Engineer: The target is inosine-5'-monophosphate dehydrogenase, with this sequence: MKTAAQLLKLKVMQNQPVHSIAPDQMVLEALKLMAEKNVGALPVIEEGRVVGVFSERDYARKVVLQGRSSVGTPVRAIMSAPVVTADSRQSVERCMMVMTDSHLRHLPVVDGDQLIGLLSIGDLVKEAIVEQADLIRQLEHYIRGQ

The starting minibinder is: SSRDLRRARRKLIDILDFLEDFFDDDDDDDEESQRASRALALIRNSAGTVSASRLAEALESALRLVFDDDDDFERFRQ

The predicted pose of the binder on its target:
């Protein structure tokens, strides 16, 4: 059973550390960063603390549908806040429950007060499925190898 | 054991249940949620008849179509 920290280590080993945006940066800056890093959401950091999450969904619902300008709208105005976080030692299953209970698609992970990464619901579900698929493959190999 | 294979299959069904509830309770009409619900319904229709390996493959494929984020699959390593 992997924890949030263990899953994030797999992501960090393959990519750069988690990228973030400040709340007084403009939505266009956040969109450019998301496109460059090929991510669908960014944690919003102010003075070393996570204060929100900005996602493509926030852009569509709070910027486009409300007729705001991505050049003139700061992230603070439309980010998801107040933020719900998970502790680094919580299990993948526990994180999935938190996201369901709070209707979240992205979950910042903290170790104490320090942000260590951002997990999506897709990350968590994928890990859960891959874990079972790997187990099934090993069990089928063992049975046939007898 | 066959007991372990049945347990693994049951956990895949629990994941399917989770995804169905997550997208079903999200009273959104956006294309992502609707696409997710449709893909999950197709998987549900065959979940009782396909092998555990086929169920896992179907769930992975649905995730790729629904969560088309480059970070979702290529980052897993053994």
């Amino acid at each position: 059973m992997k924890t949030a920290a263990q899953l994030l280590k797999l992501k960090v080993m393959q990519n750069q550390p988690v990228h973030s945006i400040a709340p007084d940066q403009m939505v266009l800056e956040a969109l450019k960063l998301m496109a460059e890093k090929n991510v669908g959401a960014l944690p919003v950091i102010e003075e070393g603390r996570v204060v929100g999450v900005f996602s493509e969904r926030d852009y569509a619902r709070k910027v486009v549908l409300q007729g705001r300008s991505s050049v003139g709208t700061p992230v603070r105005a439309i980010m998801s806040a107040p933020v719900v976080t998970a502790d680094s030692r919580q299990s993948v299953e526990r994180c999935m429950m938190v996201m369901t209970d709070s209707h979240l698609r992205h979950l910042p992970v903290v170790d104490g007060d320090q942000l260590i990464g951002l997990l999506s619901i897709g990350d968590l579900v994928k890990e859960a499925i891959v874990e079972q698929a790997d187990l099934i493959r090993q069990l089928e190999h063992y049975i046939r190898g007898q | 054991s066959s007991r372990d294979l049945r347990r693994a299959r049951r956990k895949l069904i629990d994941i399917l249940d989770f995804l169905e509830d997550f997208f079903d309770d999200d009273d959104d009409d956006d294309e992502e949620s609707q696409r997710a619900s449709r893909a999950l319904a197709l998987i549900r229709n065959s979940a009782g008849t396909v092998s555990a390996s086929r169920l896992a493959e179907a769930l992975e494929s649905a995730l790729r179509l629904v969560f088309d984020d480059d970070d979702d699959f290529e980052r897993f390593r053994q």

Analyst: All the structures and binding effects here are computed predictions, not laboratory measurements.

Engineer: What happens when the binder takes Phe22Gln, Ser53Asn, Asp71Val and Phe73Asn together?

Analyst: That is predicted to diminish binding greatly. In the starting design, Phe22 rests against target Leu104, Arg105 and Ile121, Ser53 hydrogen-bonds to target Glu140, Asp71 grazes target Asn38, and Phe73 lies against target Lys126. The variant cannot be placed reliably, so its contacts are unknown. Trading aromatic rings for polar amides plausibly costs packing, but no single change can be blamed.

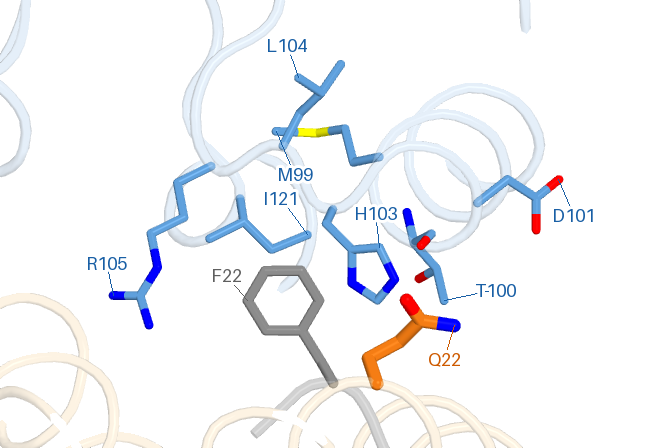
Phe22Gln overlaid on the earlier pose, with the old side chain gray, the new one orange, and target residues including Leu104, Arg105 and Ile121 blue. Only one of the repeated predictions is pictured each time, with dashes for its possible hydrogen bonds; only those that persist from model to model count as bonds in the text.

Engineer: What about Asp26Gln, in the loop after the binder's first helix?

Analyst: Predicted binding is improved, and this becomes the working design. Asp26 forms salt bridges with target Arg57 and Arg105, whereas Gln26 hydrogen-bonds to Arg105. Those contacts alone don't explain the gain. The loop is crowded with aspartates, so removing a charge may ease repulsion within it.

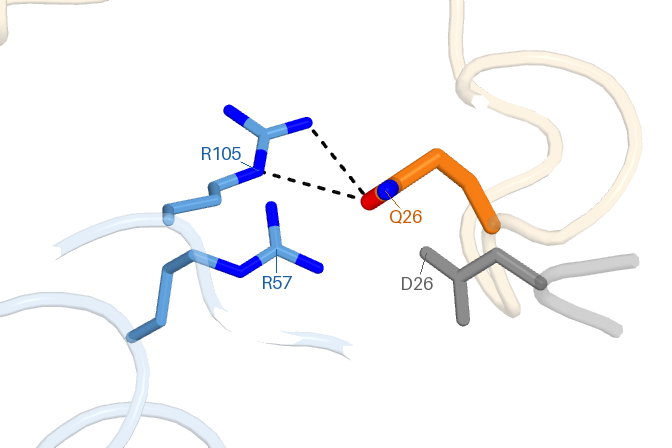
Asp26Gln beside target Arg57 and Arg105.

Engineer: And adding Leu5Ile, Asp72Asn, Arg75His and Arg77Pro?

Analyst: This variant is expected to be a stronger binder, so all four changes join the working design. In the first helix, Ile5 keeps leucine's contact with target Leu139 but loses target Ile136. In the tail, Asp72 has no stable partner, while Asn72 nestles against target Asn38 and hydrogen-bonds to it. Arg75 only brushes target Glu56, while His75 makes a backbone hydrogen bond with it. Position 77 has no lasting contact either way.

Binder Asp70 also gains contact with target Arg105 and His106, including a backbone hydrogen bond to the latter. A better seated tail may explain the gain, though the credit belongs to the group.

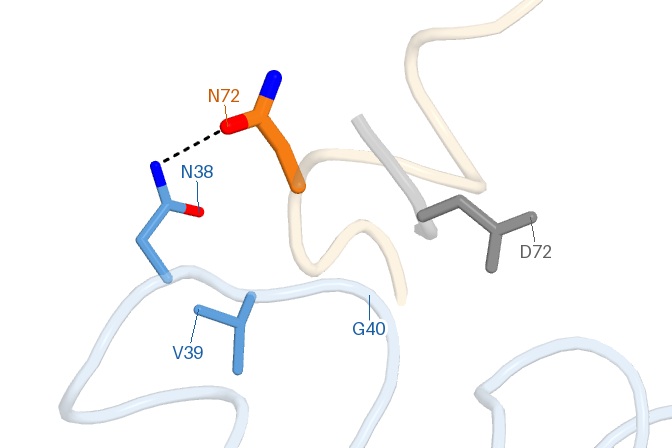
Asp72Asn near target Asn38, Val39 and Gly40, with the old binder overlaid on the new pose.

Engineer: How does Asp71Ala fare, at the end of the third helix?

Analyst: It is computed to be unfavorable. Binder Asp71 hydrogen-bonds to target Ser120, despite sitting near the like charge of target Asp123. Alanine cannot make that side-chain bond and merely skims target Asn38. Neighboring binder Asp70 also loses its hold on target Arg105 and its backbone bond to His106, which suggests that Asp71 helps position this stretch.

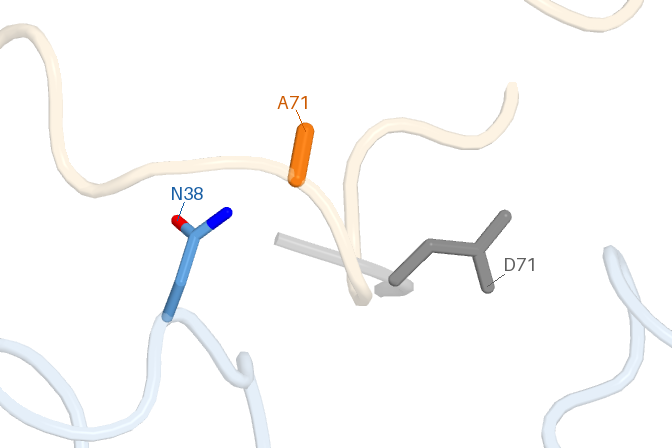
Asp71Ala near target Asn38, with the old binder overlaid on the new pose.

Engineer: Suppose we combine Phe18Tyr, Phe22Leu, Leu59Ala and Val66Ala.

Analyst: Predicted binding is sharply reduced. Binder Phe18 sits against target Met96, Ile121 and Val125, Phe22 against target Leu104, Arg105 and Ile121, and Leu59 against target Ile129. Binder Val66 has no regular target partner. No dependable pose emerges for the variant. A hydroxyl in a greasy patch and smaller side chains elsewhere could spoil the interface or the binder's own core.

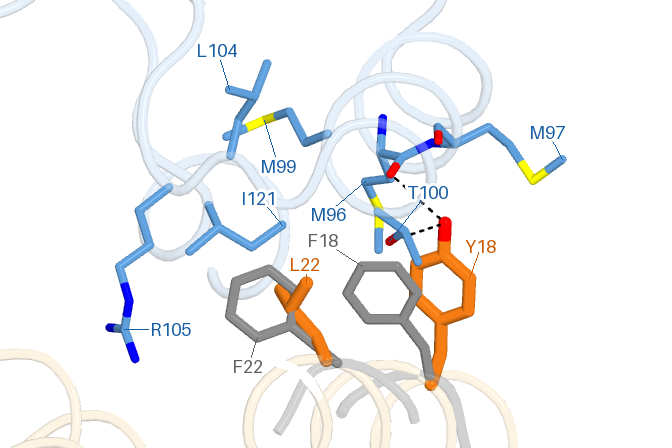
Phe18Tyr and Phe22Leu among target residues including Met96, Leu104, Arg105 and Ile121.

Engineer: What does His75Gly do in the tail?

Analyst: Predicted binding is essentially unchanged, and the working design keeps histidine. Glycine makes the same backbone hydrogen bond with target Glu56, so the ring appears dispensable. Binder Phe18 also picks up target Thr100, without evident benefit.

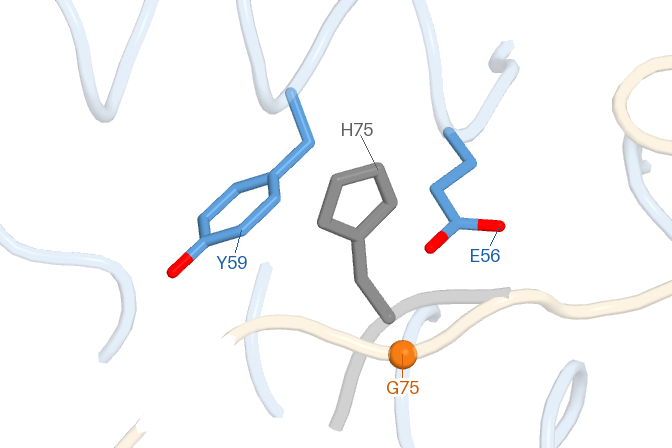
His75Gly beside target Glu56 and Tyr59.

Engineer: How about Leu12Met, Leu19Gly, Glu60Ile and Leu63Met?

Analyst: The set is predicted to weaken binding severely. These binder positions line one target helix: Leu12 meets its Ile129 and Gln132, Leu19 its Val125, Glu60 its Ile129, and Leu63 its Val125, Lys126 and Ile129. The variant has no trustworthy pose. Glycine at 19 is a suspect, since it removes a hydrophobic side chain and tends to destabilize helices, but it isn't tried alone.

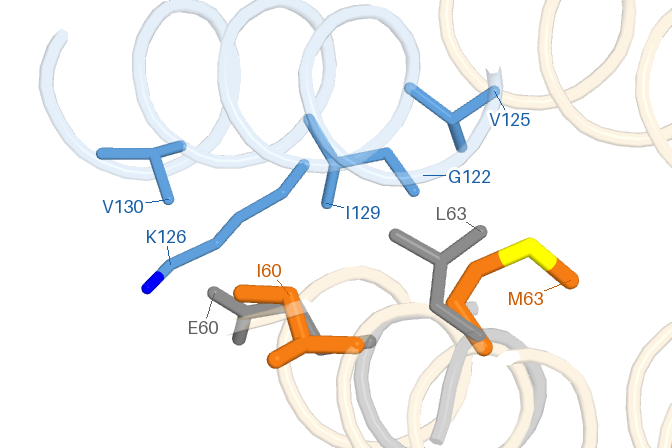
Leu63Met and Glu60Ile near target Val125, Lys126, Ile129 and Val130.

Engineer: And Phe73Val by itself?

Analyst: Expect a weaker binder. In the working design's tail, Phe73 spreads across target Met34, Ala35, Asn38 and Glu56, with a backbone hydrogen bond to Asn38. Valine only grazes Asn38, and binder Asp70 loses contacts with target Arg105 and His106. Hydrophobicity alone seems insufficient here, as the ring's reach probably anchors the tail.

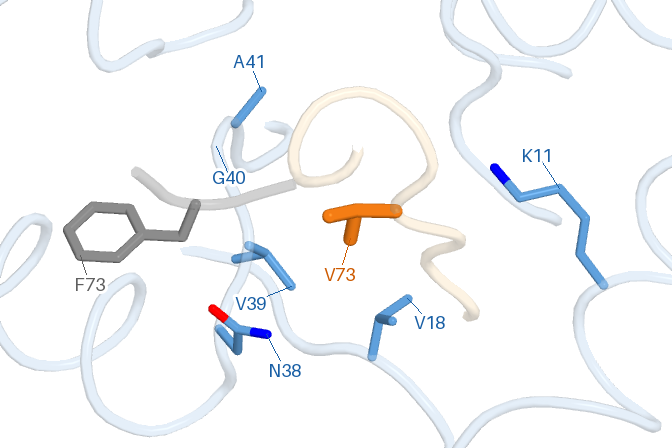
Phe73Val near target Asn38, Val39 and Gly40, with the old binder overlaid on the new pose.

Engineer: What comes of Ser2Arg, at the start of the first helix?

Analyst: It leaves predicted binding about the same and is not kept. Serine has no consistent target contact, and the longer arginine just reaches target Ile143, probably too lightly to matter.

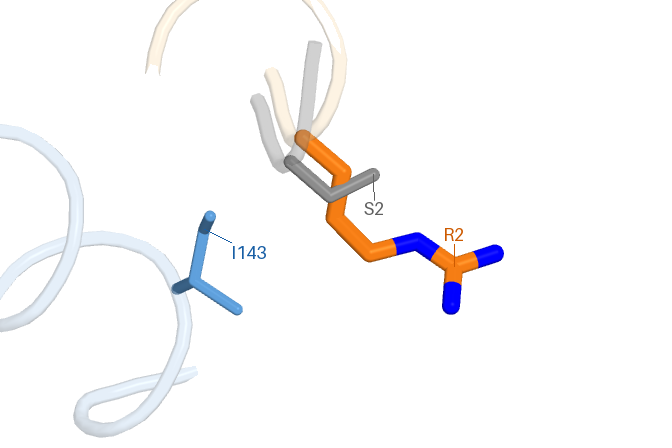
Ser2Arg near target Ile143.

Engineer: Take Ile5Ala, Asp28Trp, Asp71Gln and Pro77Met together.

Analyst: They are computed to be highly unfavorable. Ala5 retains only a trace of isoleucine's contact with target Leu139. Trp28 leans on target Arg57 and Arg105, replacing the aspartate's salt bridge to Arg61. Gln71 loses the bond to target Ser120, and position 77 still has no partner.

The pose shifts too. Binder Ser33 gains a hydrogen bond to target Arg105, but binder Asp30 and Asp70 lose salt bridges to target Arg61 and Arg105, respectively. Poorer charge pairing may contribute.

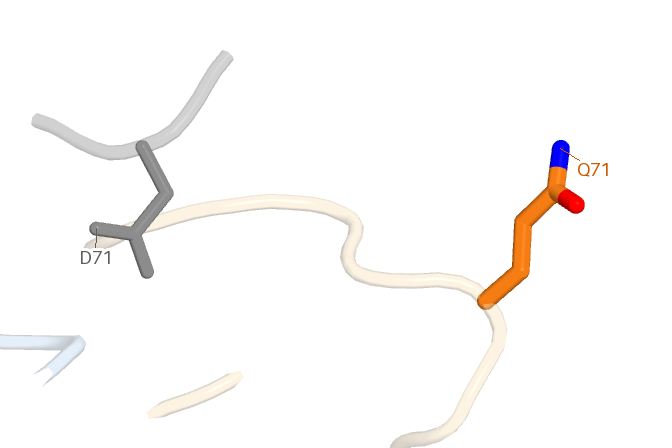
Asp71Gln, with the old binder overlaid on the new pose and no target residue near enough to draw.

Engineer: What if the only change is Asp71Tyr?

Analyst: That is predicted to diminish binding. Tyrosine gives up the hydrogen bond to target Ser120 and finds no steady replacement. Binder Asp70 again loses contacts with target Arg105 and His106, although binder Asp27 gains a salt bridge to target Arg61. With alanine and tyrosine both falling short, aspartate's short, hydrogen-bonding side chain seems to be what fits.

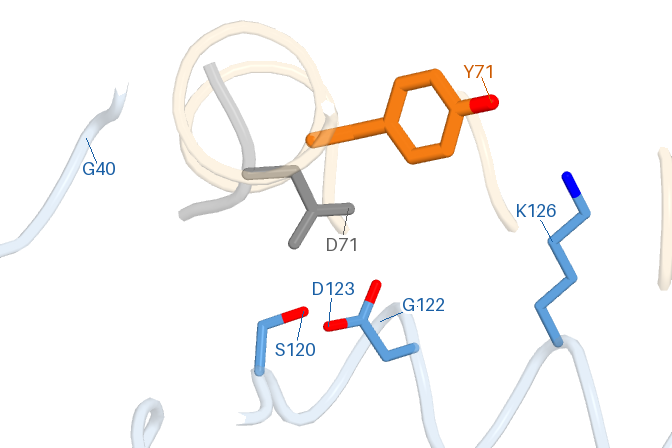
Asp71Tyr near target Ser120, Gly122, Asp123 and Lys126.

Engineer: Where does Lys11Arg, in the first helix, leave things?

Analyst: Predicted binding is virtually unchanged, so the working design retains lysine. Both side chains are long and positively charged, and both lie along target Gln132.

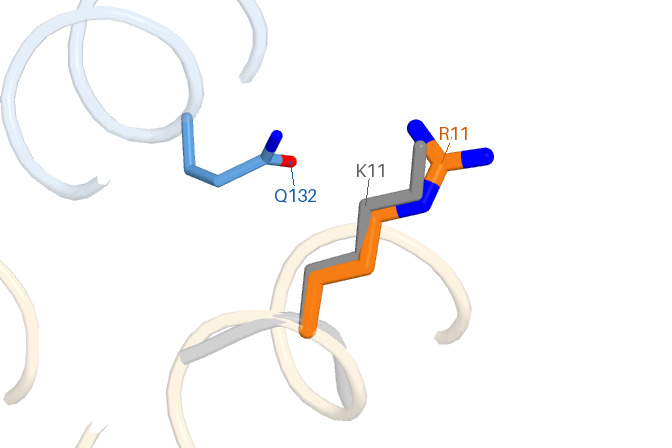
Lys11Arg beside target Gln132.

Engineer: And Leu63Met on its own, in the third helix?

Analyst: It is computed to be roughly neutral and isn't carried forward. Methionine keeps leucine's contacts with target Val125 and Ile129 but drops Lys126, while binder Phe18 gains target Thr100. A flexible hydrophobic substitute seems acceptable, so this change alone is unlikely to explain the predicted loss in the earlier group containing it.

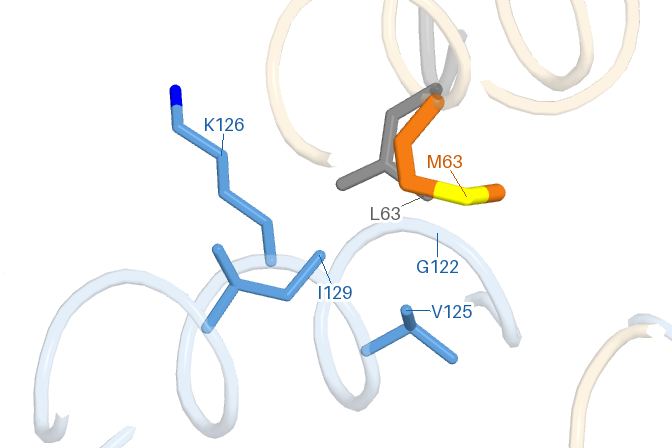
Leu63Met with target Gly122, Val125, Lys126 and Ile129.

Engineer: What about Ile5Ala, Ile15Val, Phe22Met and Asn72Lys?

Analyst: That variant is expected to be a much weaker binder. Ala5 hardly reaches target Leu139, and Val15 keeps target Ile129 but loses Ala128. Met22 leaves target Leu104 and Arg105 for Met99, Thr100 and His103, retaining Ile121. Lys72 still touches target Asn38, but without asparagine's hydrogen bond.

Elsewhere, binder Lys11, Phe23 and Ser53 gain contacts, while binder Ala56, Phe67 and Asp70 lose some. Looser packing at several sites may outweigh the gains.

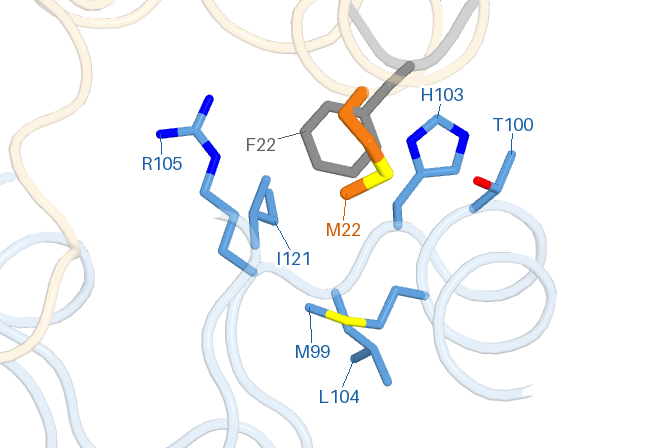
Phe22Met among target Met99, Thr100, His103, Leu104, Arg105 and Ile121.

Engineer: How do Lys11Arg, Phe22Tyr, Asp25Gly and Ser53Ala do?

Analyst: Together they are predicted to weaken binding. Arg11 stays on target Gln132, and position 53 brushes target Ile136 and Glu140 as before. Tyr22 keeps target Leu104 and Ile121, trades Arg105 for Thr100, and hydrogen-bonds to the Leu104 backbone. Gly25 loses aspartate's contact with target His103, and binder Asp70 no longer nestles against target Arg105 and His106. Since Lys11Arg is neutral alone, the other changes are likelier causes, but they cannot be separated.

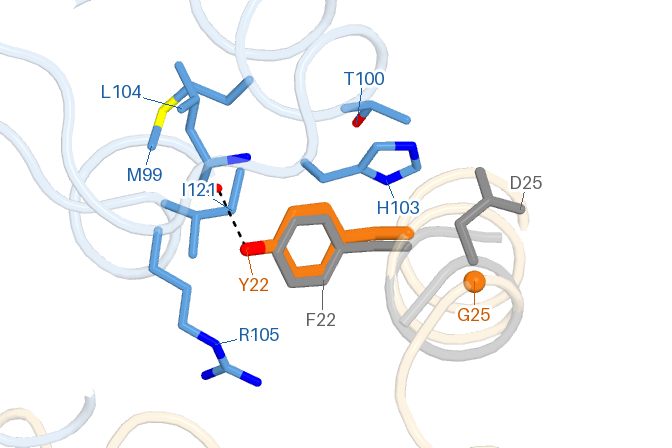
Phe22Tyr and Asp25Gly near target Thr100, His103, Leu104, Arg105 and Ile121.

Engineer: What does Lys11Leu do?

Analyst: Predicted binding is greatly reduced. Leucine lies against target Gln132 just as lysine does, and binder Ala8 gains contact there too, so the contacts don't account for the drop. Because arginine is tolerated, this position may need a positive charge or a long side chain with a polar tip.

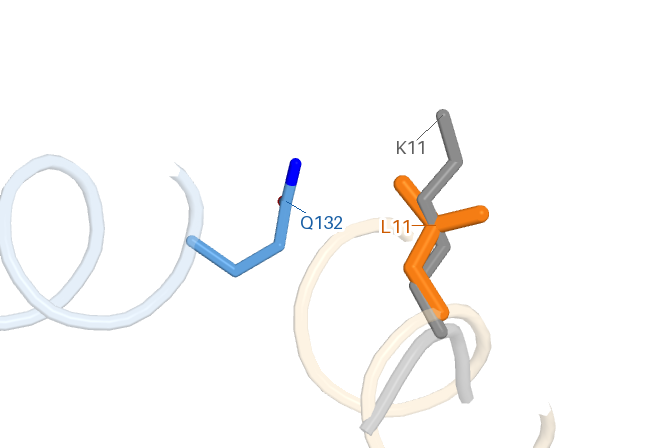
Lys11Leu beside target Gln132.

Engineer: And Ala8Leu, Asp28Glu, Glu60Tyr and Asp70Ser?

Analyst: The combination is computed to be strongly unfavorable. Leu8 adds target Leu135 to alanine's contact with Ile136, and Tyr60 adds target Lys126 and Val130 to glutamate's contact with Ile129. However, Glu28 loses the salt bridge to target Arg61, and Ser70 loses aspartate's whole attachment to target Arg105 and His106.

Binder Asn72 also loses its bond to target Asn38, while binder Phe73 and Phe76 meet target Lys126 and Ala133, respectively. The tail appears to relocate, and the extra bulk probably cannot make up for the lost polar anchors.

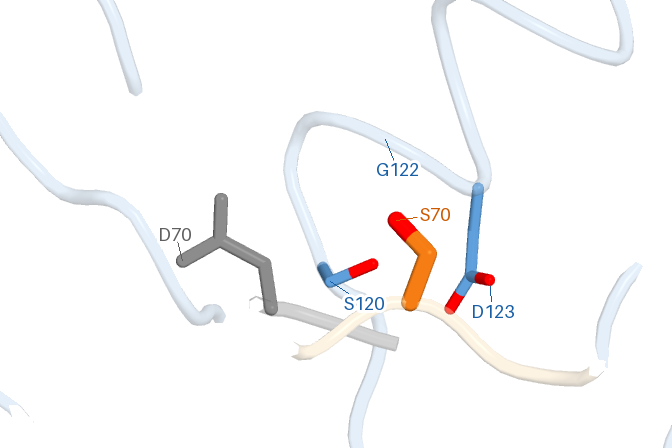
Asp70Ser near target Ser120, Gly122 and Asp123, with the old binder overlaid on the new pose.

Engineer: Which design comes out best overall?

Analyst: The working design carrying Leu5Ile, Asp26Gln, Asp72Asn, Arg75His and Arg77Pro. It is expected to be a much stronger binder than the starting design, and its interface is modelled with confidence. Its sequence is: SSRDIRRARRKLIDILDFLEDFFDDQDDDDEESQRASRALALIRNSAGTVSASRLAEALESALRLVFDDDDNFEHFPQ

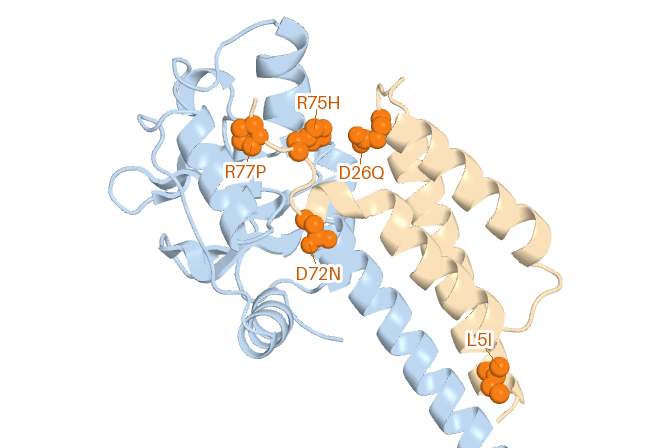
The final complex, with the target pale blue, the binder pale orange, and side chains that differ from the start as orange spheres.

Engineer: So what does this target want from a binder?

Analyst: The predictions favor a hydrophobic face along the target helix running from Ile121 past Leu139. The binder supplies it with Ile5, Leu12, Ile15, Leu19, Leu59 and Leu63, plus aromatic rings at 18, 22 and 67 around target Ile121. Methionine is tolerated at 63, but most of these positions are changed only in groups, if at all, so their individual needs are less certain.

Beside that face, the predictions favor binder aspartates at 28 and 30 for target Arg61, with Asp30 also reaching Arg57, and neutral glutamine over aspartate at 26. Near the binder's tail, they favor Asp70 against target Arg105 and His106, Asp71 bonding to target Ser120, Asn72 to target Asn38, and Phe73 covering target Met34 and Ala35. Binder positions 74 and 75 hold target Glu56 through backbone bonds, and 75 accepts even glycine.

On the same predictions, keep lysine or arginine at binder position 11 and avoid leucine there. Avoid replacing Asp71, shrinking Phe73, or thinning the hydrophobic face at several places at once.